Biochemist: An arginine stands out on one of the target's strands, in a site otherwise rich in acidic residues. The target is a nucleotidyltransferase domain-containing protein from Microbacteriaceae, and the binder is a nanobody.

Target: MQLQHPFRTITPTIDGDVLRVLARSDSWFTVARIRSLAGSGSPEGIRRVLRRLAEQGVVDTQSAGKAVLHKLNRDHLAAPAILELARLDRELHDRIRASLAAFRVAPLFAVLFGSGARLSMRLDSDLDLLLVRDRPASDEWSDDVSELARRIHRWTGNDPRIIEYGRDDIRGAAAEEPLLESIADEGIVLTGSAARFRKEVAGT

Starting nanobody: QVQLVESGGGLVQAGGSLRLSCAASGFTLRGQQMYWYRQAPGKEREWVAAIGPLGRSREYADSVKGRFTISRDNAKNTVYLQMNSLKPEDTAVYYCYVQYYRGYWGQGTQVTVSA

Folding the sequences together gives this model.
């Protein structure tokens, strides 16, 4: 799946990209703003989608001066399902957090990184996760990491790439591993403090 | 194709030494946490040693601490286990392991320590 295009899991049409924009905020949108946020589709294509959705009552339309504004009708029977599909990235984060909280030995840090964190995934993109141990390696740790990898694959259809560091390896490691600088700048911290993670990789 | 191949096992007398190798292919060892495990007859597989991506962290099970040394050579894409002061209790099949998208195990190398 592509986390920035959650509806493309179900349908290849731009209807899903338009619905995602409308679902992420309880706000009124112009066609131009929808196009900018969706990152695809012609103005004419987007107007056609909005017309179809308005005909079924899924989208409300309002005039504001010369502008035509559009909003998801959150009272529609379909609205709860649309909102859930629009939030699959948050659902993934919550499931990863819950699995990490169930680890027999909790990681010091867990950081989602790469295209999944930047919201720039292809269908064949990995889901990249950094785990930092505070404790020595163990059978329990290896088993819990392997189970998490299995779950991520089941939840998403994407290949999980889990990188493991010990606390002694991570301190100041940005000097030797440029990837850790990128993770500190762009990563989504799921366990631990983002500020503490940055200090650890920088060695400050 | 990710593959791990262990070598260097054999028969040795108690107090002897062996050096195991784990050759990795289908991925670069650089940047990966690497593990050694062992399985004795009739027992569950147990963790023995781990080495961090940068080689700064080297960790050992209590039963082998001070006798075994894990190391890595990223240029040869290989991890090593130096086993000194071997005991009959160290008799097992030794496996290397990596979590790389999923768990990968080598086929193992037999170590037999005679009294």
């Amino acid at each position: 799946m592509q986390l920035q295009h959650p509806f493309r899991t179900i349908t290849p049409t731009i209807d899903g990209d338009v619905l995602r924009v409308l679902a992420r905020s309880d706000s009124w949108f112009t066609v131009a703003r929808i196009r900018s946020l969706a990152g695809s589709g012609s103005p004419e294509g987007i107007r056609r989608v909005l017309r179809r959705l308005a005909e079924q009552g899924v989208v409300d339309t309002q005039s504001a001066g010369k502008a035509v504004l559009h909003k998801l009708n959150r009272d529609h029977l379909a609205a709860p399902a649309i909102l859930e599909l629009a939030r699959l990235d948050r659902e993934l984060h919550d499931r990863i957090r819950a699995s990490l909280a169930a680890f027999r030995v909790a990681p010091l840090f867990a950081v989602l990184f790469g295209s999944g964190a930047r919201l720039s995934m292809r269908l064949d993109s990995d889901l990249d996760l950094l785990l930092v141990r505070d404790r020595p390696a163990s059978d329990e740790w290896s088993d819990d990491v392997s189970e998490l990898a299995r779950r991520i694959h089941r939840w998403t259809g994407n290949d999980p790439r889990i990188i493991e560091y010990g606390r002694d390896d991570i301190r100041g490691a940005a000097a030797e591993e440029p990837l850790l600088e990128s993770i500190a700048d762009e990563g989504i911290v799921l366990t631990g403090s983002a500020a503490r993670f940055r200090k650890e990789v920088a060695g400050t | 194709q990710v593959q791990l191949v262990e070598s260097g096992g054999g028969l040795v007398q108690a107090g002897g030494s062996l050096r195991l190798s784990c050759a990795a292919s289908g991925f670069t060892l650089r940047g990966q946490q690497m593990y050694w495990y062992r399985q004795a007859p009739g027992k569950e597989r147990e963790w023995v040693a781990a080495i961090g991506p940068l080689g700064r962290s080297r960790e050992y099970a209590d039963s082998v601490k001070g006798r075994f040394t894990i190391s890595r050579d990223n240029a040869k894409n290989t991890v090593y286990l130096q086993m000194n002061s071997l005991k009959p209790e160290d008799t097992a099949v030794y496996y290397c392991y990596v979590q790389y998208y999923r768990g990968y195990w080598g086929q193992g190398t037999q170590v037999t320590v005679s009294a």

Structural biologist: That is the target's Arg133. All structures and outcomes here are computed, with nothing measured. Numbering is sequential along each chain, not an antibody scheme: residues up to 115 below are the binder's, and higher numbers are the target's.

Biochemist: What do P53M and S57K do in CDR2?

Structural biologist: Pro53 rests against the target's Tyr165, and Ser57's backbone hydrogen-bonds to Asp169. The mutant ranks far lower than the start, with no reliable pose. Losing proline's rigidity or adding bulk may disturb the loop.

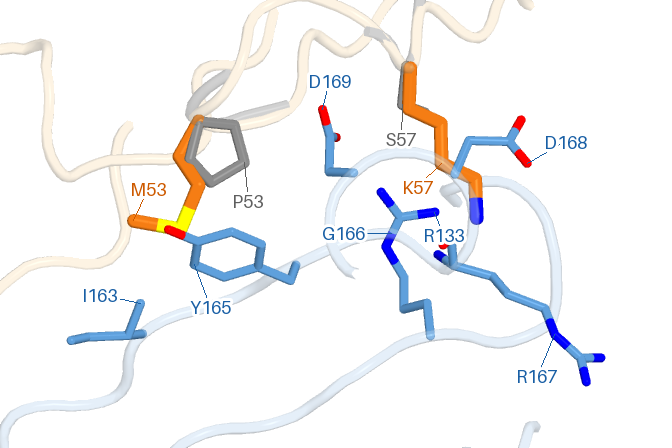
P53M and S57K laid onto the earlier pose near Tyr165 and Asp169, with old side chains gray, new ones orange and target residues blue. Each close-up shows one of several predicted models, with close polar atoms joined by dashes; a bond that most other predictions lack is treated as absent in the text.

Biochemist: And R30I in CDR1 with G52E in CDR2?

Structural biologist: Arg30 only grazes Glu176, as Gly52 does Asp169. The pair is expected to hurt badly, and the binder's placement becomes uncertain. Removing a positive charge and adding a negative one plausibly suits this acidic patch poorly.

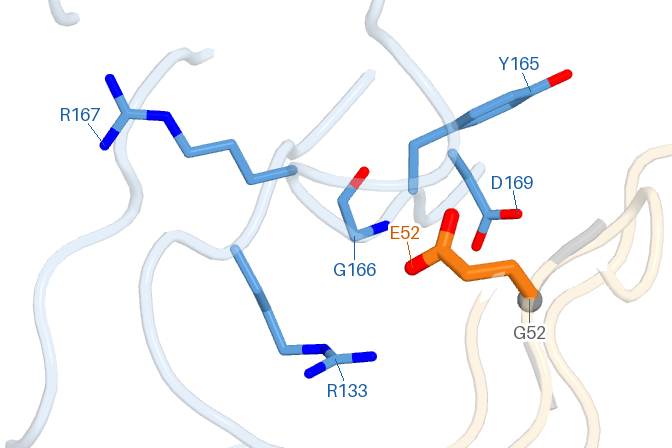
G52E laid onto the earlier pose near Tyr165 and Asp169.

Biochemist: What about Q33Y in CDR1?

Structural biologist: Gln33 hydrogen-bonds to Arg133 and lies against Glu164. This mutant is predicted to bind better and becomes the parent, the design that further substitutions build on. Tyrosine keeps both contacts and reaches Tyr165, while Tyr35 gains a hydrogen bond to Arg133 and Leu54 shifts toward Asp169 and Glu177. The ring probably covers more of the strand.

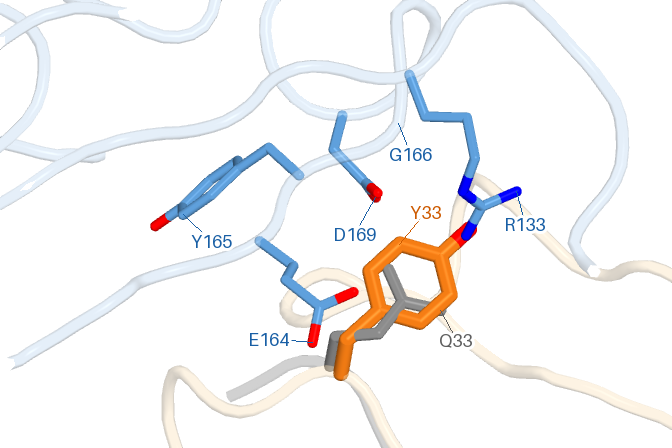
Q33Y beside Arg133, Glu164 and Tyr165.

Biochemist: Suppose we add Y35L, P53F and R56S.

Structural biologist: Tyr35 hydrogen-bonds to Arg133 and Glu164, and Pro53 touches Tyr165. Arg56 forms a salt bridge with Glu176 and hydrogen bonds with Asp169 and Arg171's backbone. The mutant ranks far below the parent and has no trustworthy pose. Several polar links are given up at once, so blame cannot be assigned.

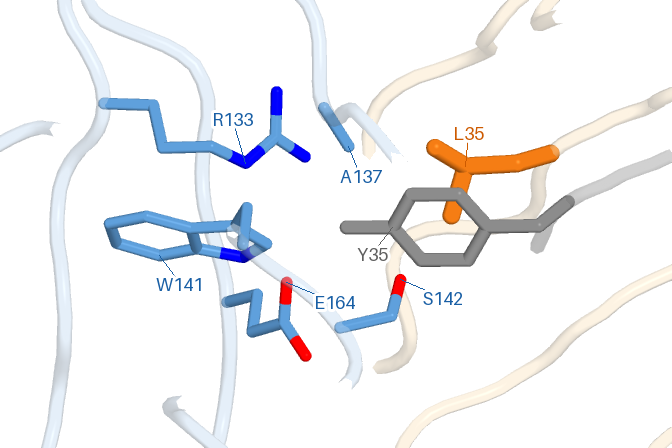
Y35L near Arg133, Ala137 and Glu164.

Biochemist: And Y35L with S57G and Y97V?

Structural biologist: Besides Tyr35's bonds, this involves Ser57's hydrogen bonds to Asp169 and the faint contact of CDR3's Tyr97 with Ser142 and Ser146. Predicted binding is much worse, with no settled arrangement. Three hydroxyls disappear, and those of Tyr35 and Ser57 seem the likelier losses.

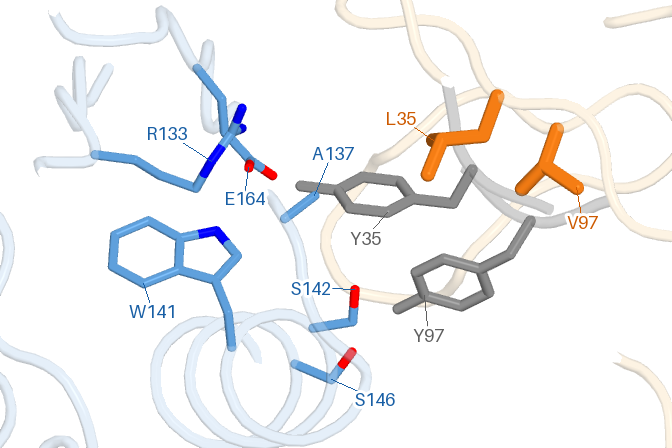
Y35L and Y97V near Ser142, Ser146 and Glu164.

Biochemist: How about Y35I, L54F and G55Y?

Structural biologist: Tyr35 links Arg133 and Glu164, Leu54 leans on Asp169 and Glu177, and Gly55 skims Asp169. These substitutions are expected to hurt greatly, and no dependable complex emerges. Isoleucine cannot make tyrosine's side-chain hydrogen bonds, and two new rings may crowd CDR2.

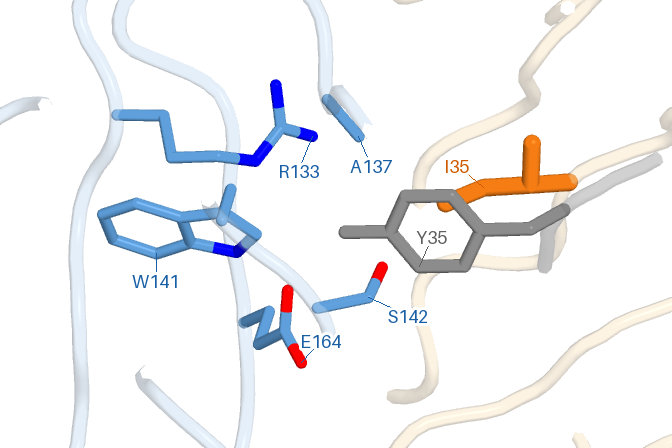
Y35I near Arg133 and Glu164.

Biochemist: What happens with L54N, R56K and Y101L?

Structural biologist: Leu54 and Arg56 meet the region around Asp169. In CDR3, Tyr101 hydrogen-bonds to Asp126 and lies across Asp159, Pro160 and Arg161. The mutant ranks much lower. Asn54 adds hydrogen bonds to Asp169 and Glu177, but Lys56 keeps only the Glu176 salt bridge and Leu101 touches only Arg161. Those losses probably outweigh the gain: lysine matches arginine's charge without its broad hydrogen-bonding group.

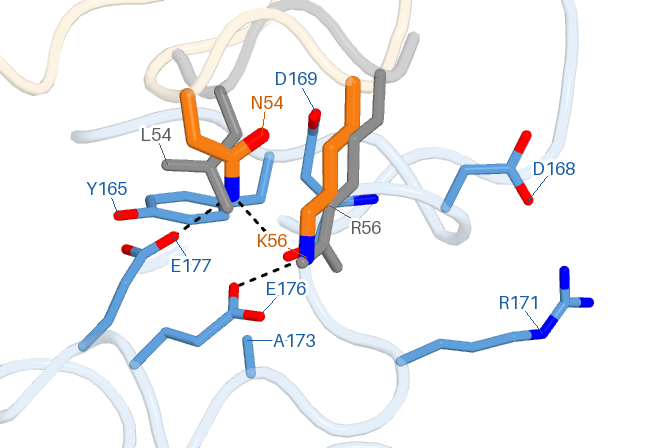
R56K and L54N near Asp169, Glu176 and Glu177.

Biochemist: And E59D alone, in CDR2?

Structural biologist: Glu59 makes a salt bridge with Arg133 and a hydrogen bond to Ala137's backbone. The ranking is essentially unchanged, so the parent stays. Aspartate keeps the bridge and touches Pro136, though the backbone bond goes. Either acid seems long enough to reach the arginine.

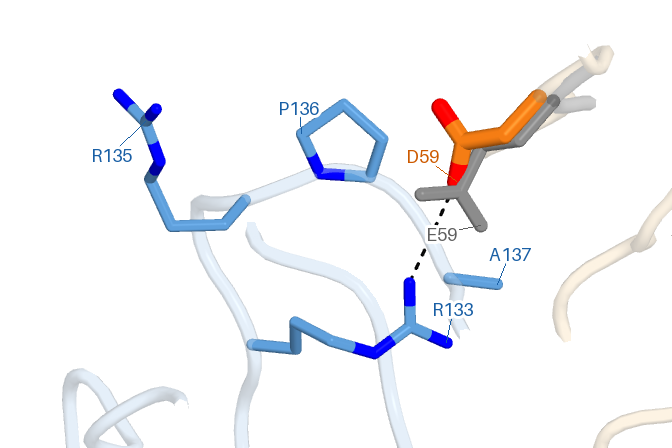
E59D beside Arg133, Pro136 and Ala137.

Biochemist: What of G52A with L54E?

Structural biologist: Gly52 brushes Asp169, and Leu54 sits against Asp169 and Glu177. The mutant is predicted to bind far worse, without a credible pose. Glutamate would face two like charges, and even alanine might be too large at 52.

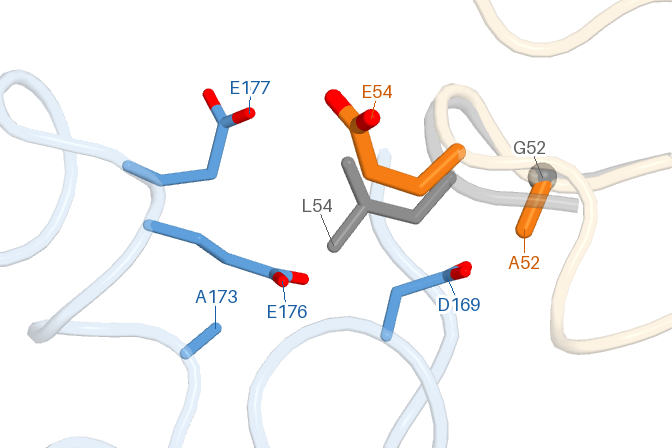
L54E and G52A laid onto the earlier pose near Asp169 and Glu177.

Biochemist: And L54M with G103W in CDR3?

Structural biologist: Leu54 has those same acidic neighbours, while Gly103 hardly reaches Ser146. This one ranks lower. Methionine extends to Tyr165 and Glu176, but tryptophan gains nothing at Ser146. Elsewhere, Tyr35 loses its packing against Glu164, and framework Tyr37 its contact with Asp139. That loosening may cancel the gains, though the cause is unclear.

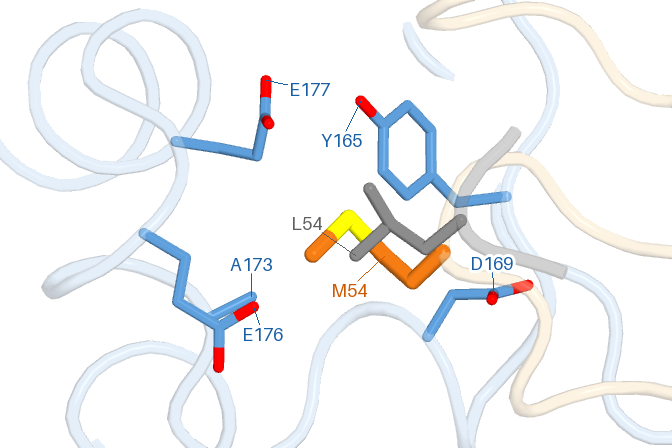
L54M among Tyr165, Asp169, Glu176 and Glu177.

Biochemist: What does Q99L do in CDR3?

Structural biologist: Gln99 lies against Val145 on a target helix. On this parent, the substitution is expected to hurt severely. Leucine keeps Val145 and adds Ile162, while Leu54 loses its contact with Asp169. The contacts don't explain so large a drop.

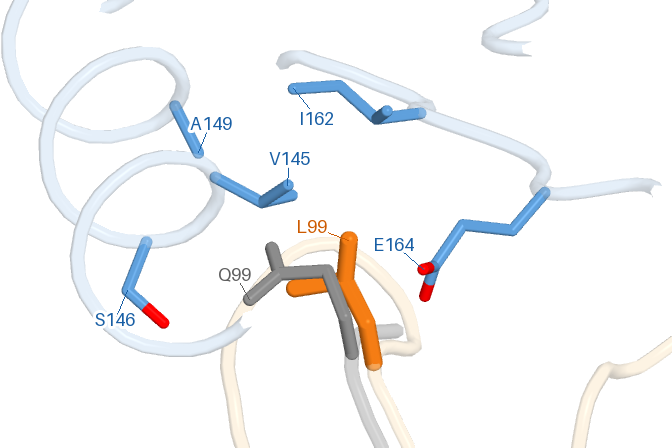
Q99L near Val145 and Ile162.

Biochemist: And Q99M?

Structural biologist: Starting from the same contact between Gln99 and Val145, the mutant ranks about level with the parent and is not kept. Methionine touches Val145 and Ala149. Its flexible, unbranched chain may fit this setting as glutamine's does.

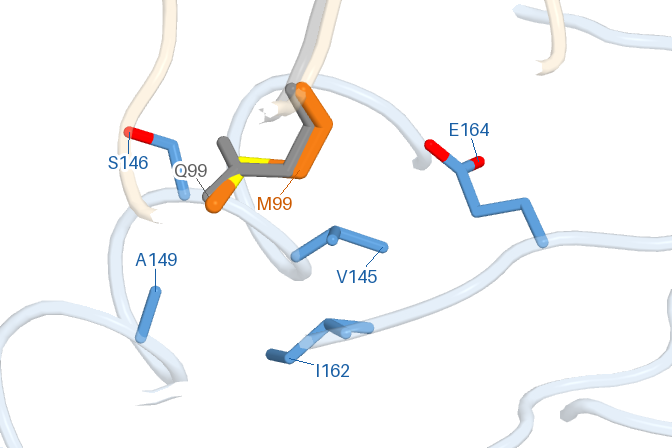
Q99M near Val145 and Ala149.

Biochemist: Now G55Y, S57D and Y101L?

Structural biologist: Gly55 and Ser57 flank Asp169, and Tyr101 spans Asp126 and Asp159 to Arg161. Much weaker binding is predicted, and the pose is unresolved. An aspartate could repel Asp169, while the other substitutions add bulk to CDR2 and remove the CDR3 ring.

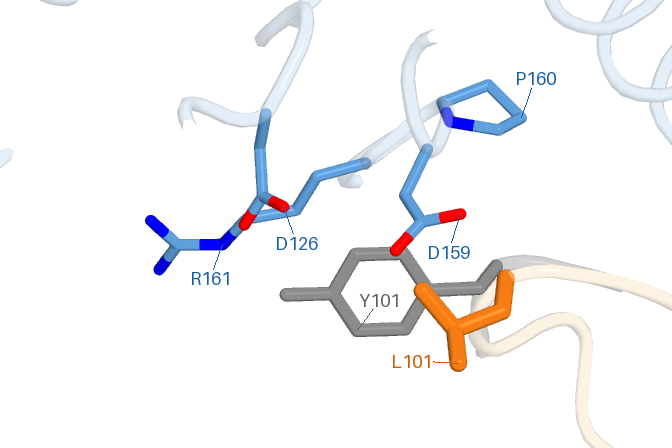
Y101L laid onto the earlier pose near Asp126, Pro160 and Arg161.

Biochemist: What about G31R in CDR1 with G103S?

Structural biologist: The glycines make only glancing contact, Gly31 with Ile163 and Gly103 with Ser146. The mutant ranks higher and is the new parent. Arg31 forms a salt bridge with Glu177 and rests on Leu179, despite nearing the like-charged Arg161. Ser103 hydrogen-bonds to Ser146. Both appear to use vacant space, but their contributions cannot be separated.

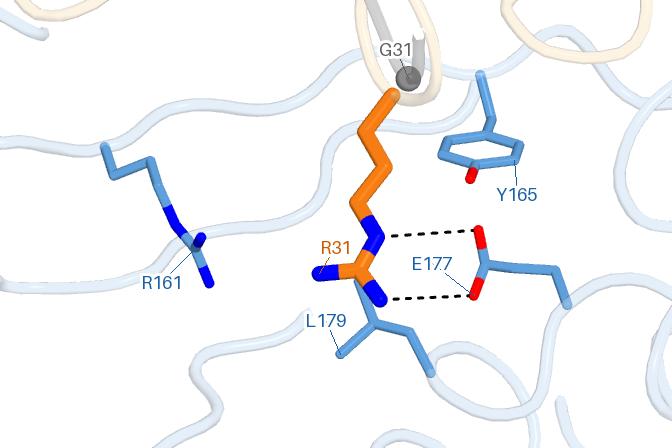
G31R among Arg161, Glu177 and Leu179.

Biochemist: Then P53K with Y101W?

Structural biologist: Pro53 still meets Tyr165, and Tyr101 still bonds to Asp126. Together these are expected to hurt a great deal, leaving no convincing pose. Tryptophan is larger and lacks the hydroxyl, and lysine may relax the CDR2 turn.

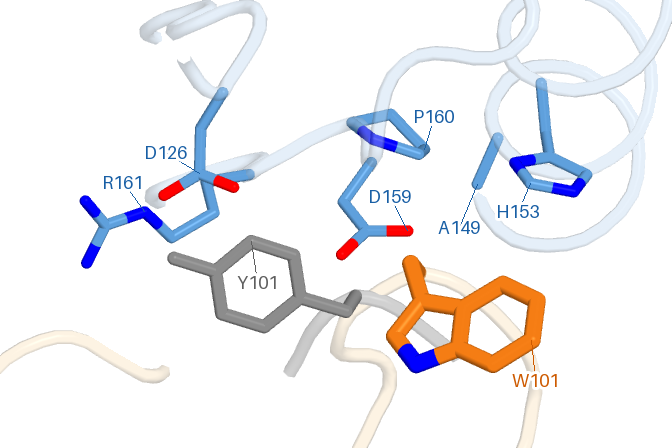
Y101W near Asp126, Pro160 and Arg161.

Biochemist: And Y33A, E59D and Q99L together?

Structural biologist: Tyr33 lies against Arg133, Glu164 and Tyr165. Glu59 pairs with Arg133, and Gln99 touches Val145. The mutant is predicted to bind better and takes over as parent. Ala33 touches only Glu164, Asp59 keeps glutamate's contacts, and Leu99 nestles among Val145, Ser146, Ala149 and Ile162. Tyr35 loses its bond to Arg133 but meets Ser142.

Since Q99L alone ranks far lower on an earlier parent, context evidently matters. A smaller residue at 33 may let leucine settle in, but Arg31 and Ser103 are also present now, and no single substitution can take the credit.

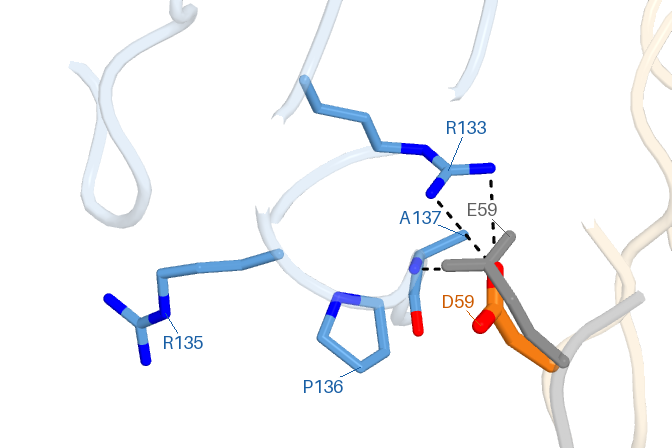
E59D beside Arg133, Pro136 and Ala137.

Biochemist: How do P53S and Y100W fare?

Structural biologist: Pro53 rests on Glu164 and Tyr165, while CDR3's Tyr100 has no consistent target contact. The ranking falls sharply, and the placement is unreliable. Every mutant replacing Pro53 fares this way, suggesting a role in loop shape, though each carries other substitutions too.

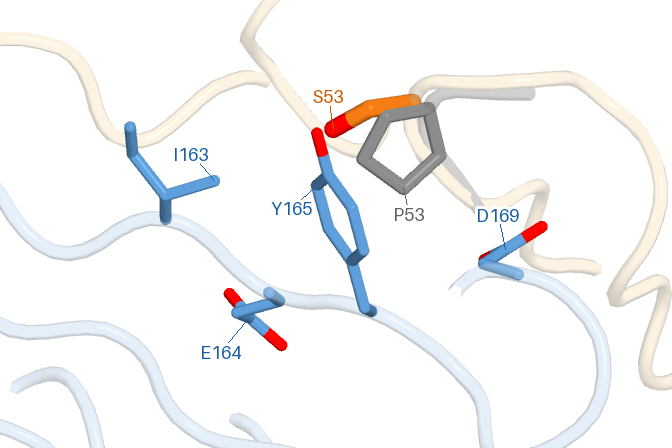
P53S near Glu164 and Tyr165.

Biochemist: And L54K, D59W and Y100V?

Structural biologist: Leu54 contacts Tyr165, Asp169 and Ala173, Asp59 pairs with Arg133, and Tyr100 has no stable partner. Binding is predicted to be far worse, with no well-defined complex. Tryptophan cannot form the salt bridge and may crowd Pro136 and Ala137, though the other changes could contribute.

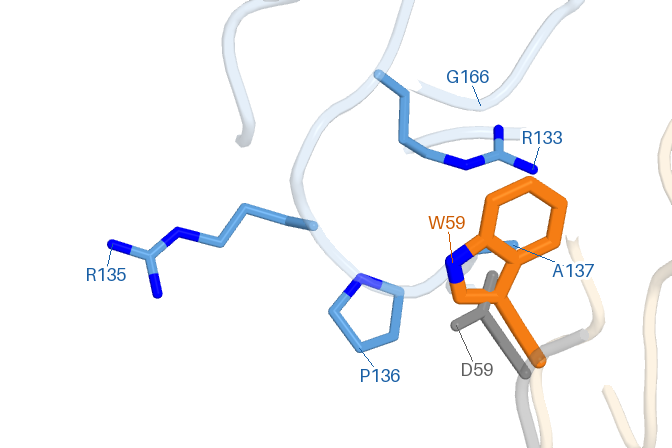
D59W near Arg133, Pro136 and Ala137.

Biochemist: Which design comes out best overall?

Structural biologist: The one carrying G31R, Q33A, E59D, Q99L and G103S relative to the start. It ranks far higher than the starting nanobody, with a confidently predicted interface.

Final nanobody: QVQLVESGGGLVQAGGSLRLSCAASGFTLRRQAMYWYRQAPGKEREWVAAIGPLGRSRDYADSVKGRFTISRDNAKNTVYLQMNSLKPEDTAVYYCYVLYYRSYWGQGTQVTVSA

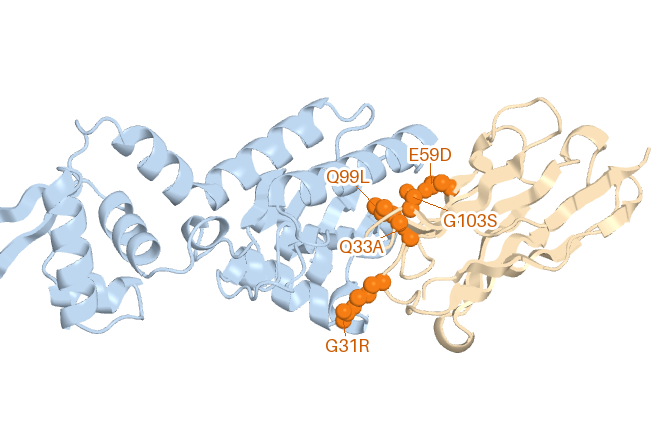
The final complex, with the target pale blue, the binder pale orange and side chains that differ from the start as orange spheres.

Biochemist: So what does this target want from a binder?

Structural biologist: The predictions favor arginines facing its acidic patch, with binder Arg30 and Arg31 at Glu177 and Arg56 at Glu176, and an acid at 59 for Arg133. They favor a compact CDR2 around Asp169, keeping Gly52, Pro53, Leu54, Gly55 and Ser57. Tyrosines at 35, 37 and 101 supply hydrogen bonds to Glu164, Ser142 and Asp126, Ser103 bonds to Ser146, and framework Trp47 covers Ala137 to Asp139. Leucine at 99 suits the patch at Val145 and Ile162, but is favored only in the combination that includes Ala33.

They disfavor acids or added bulk near Asp169, replacing Pro53 or Arg56, and losing the tyrosines at 35 and 101. Those warnings come from combined substitutions, so they are firmer as a pattern than for any one position.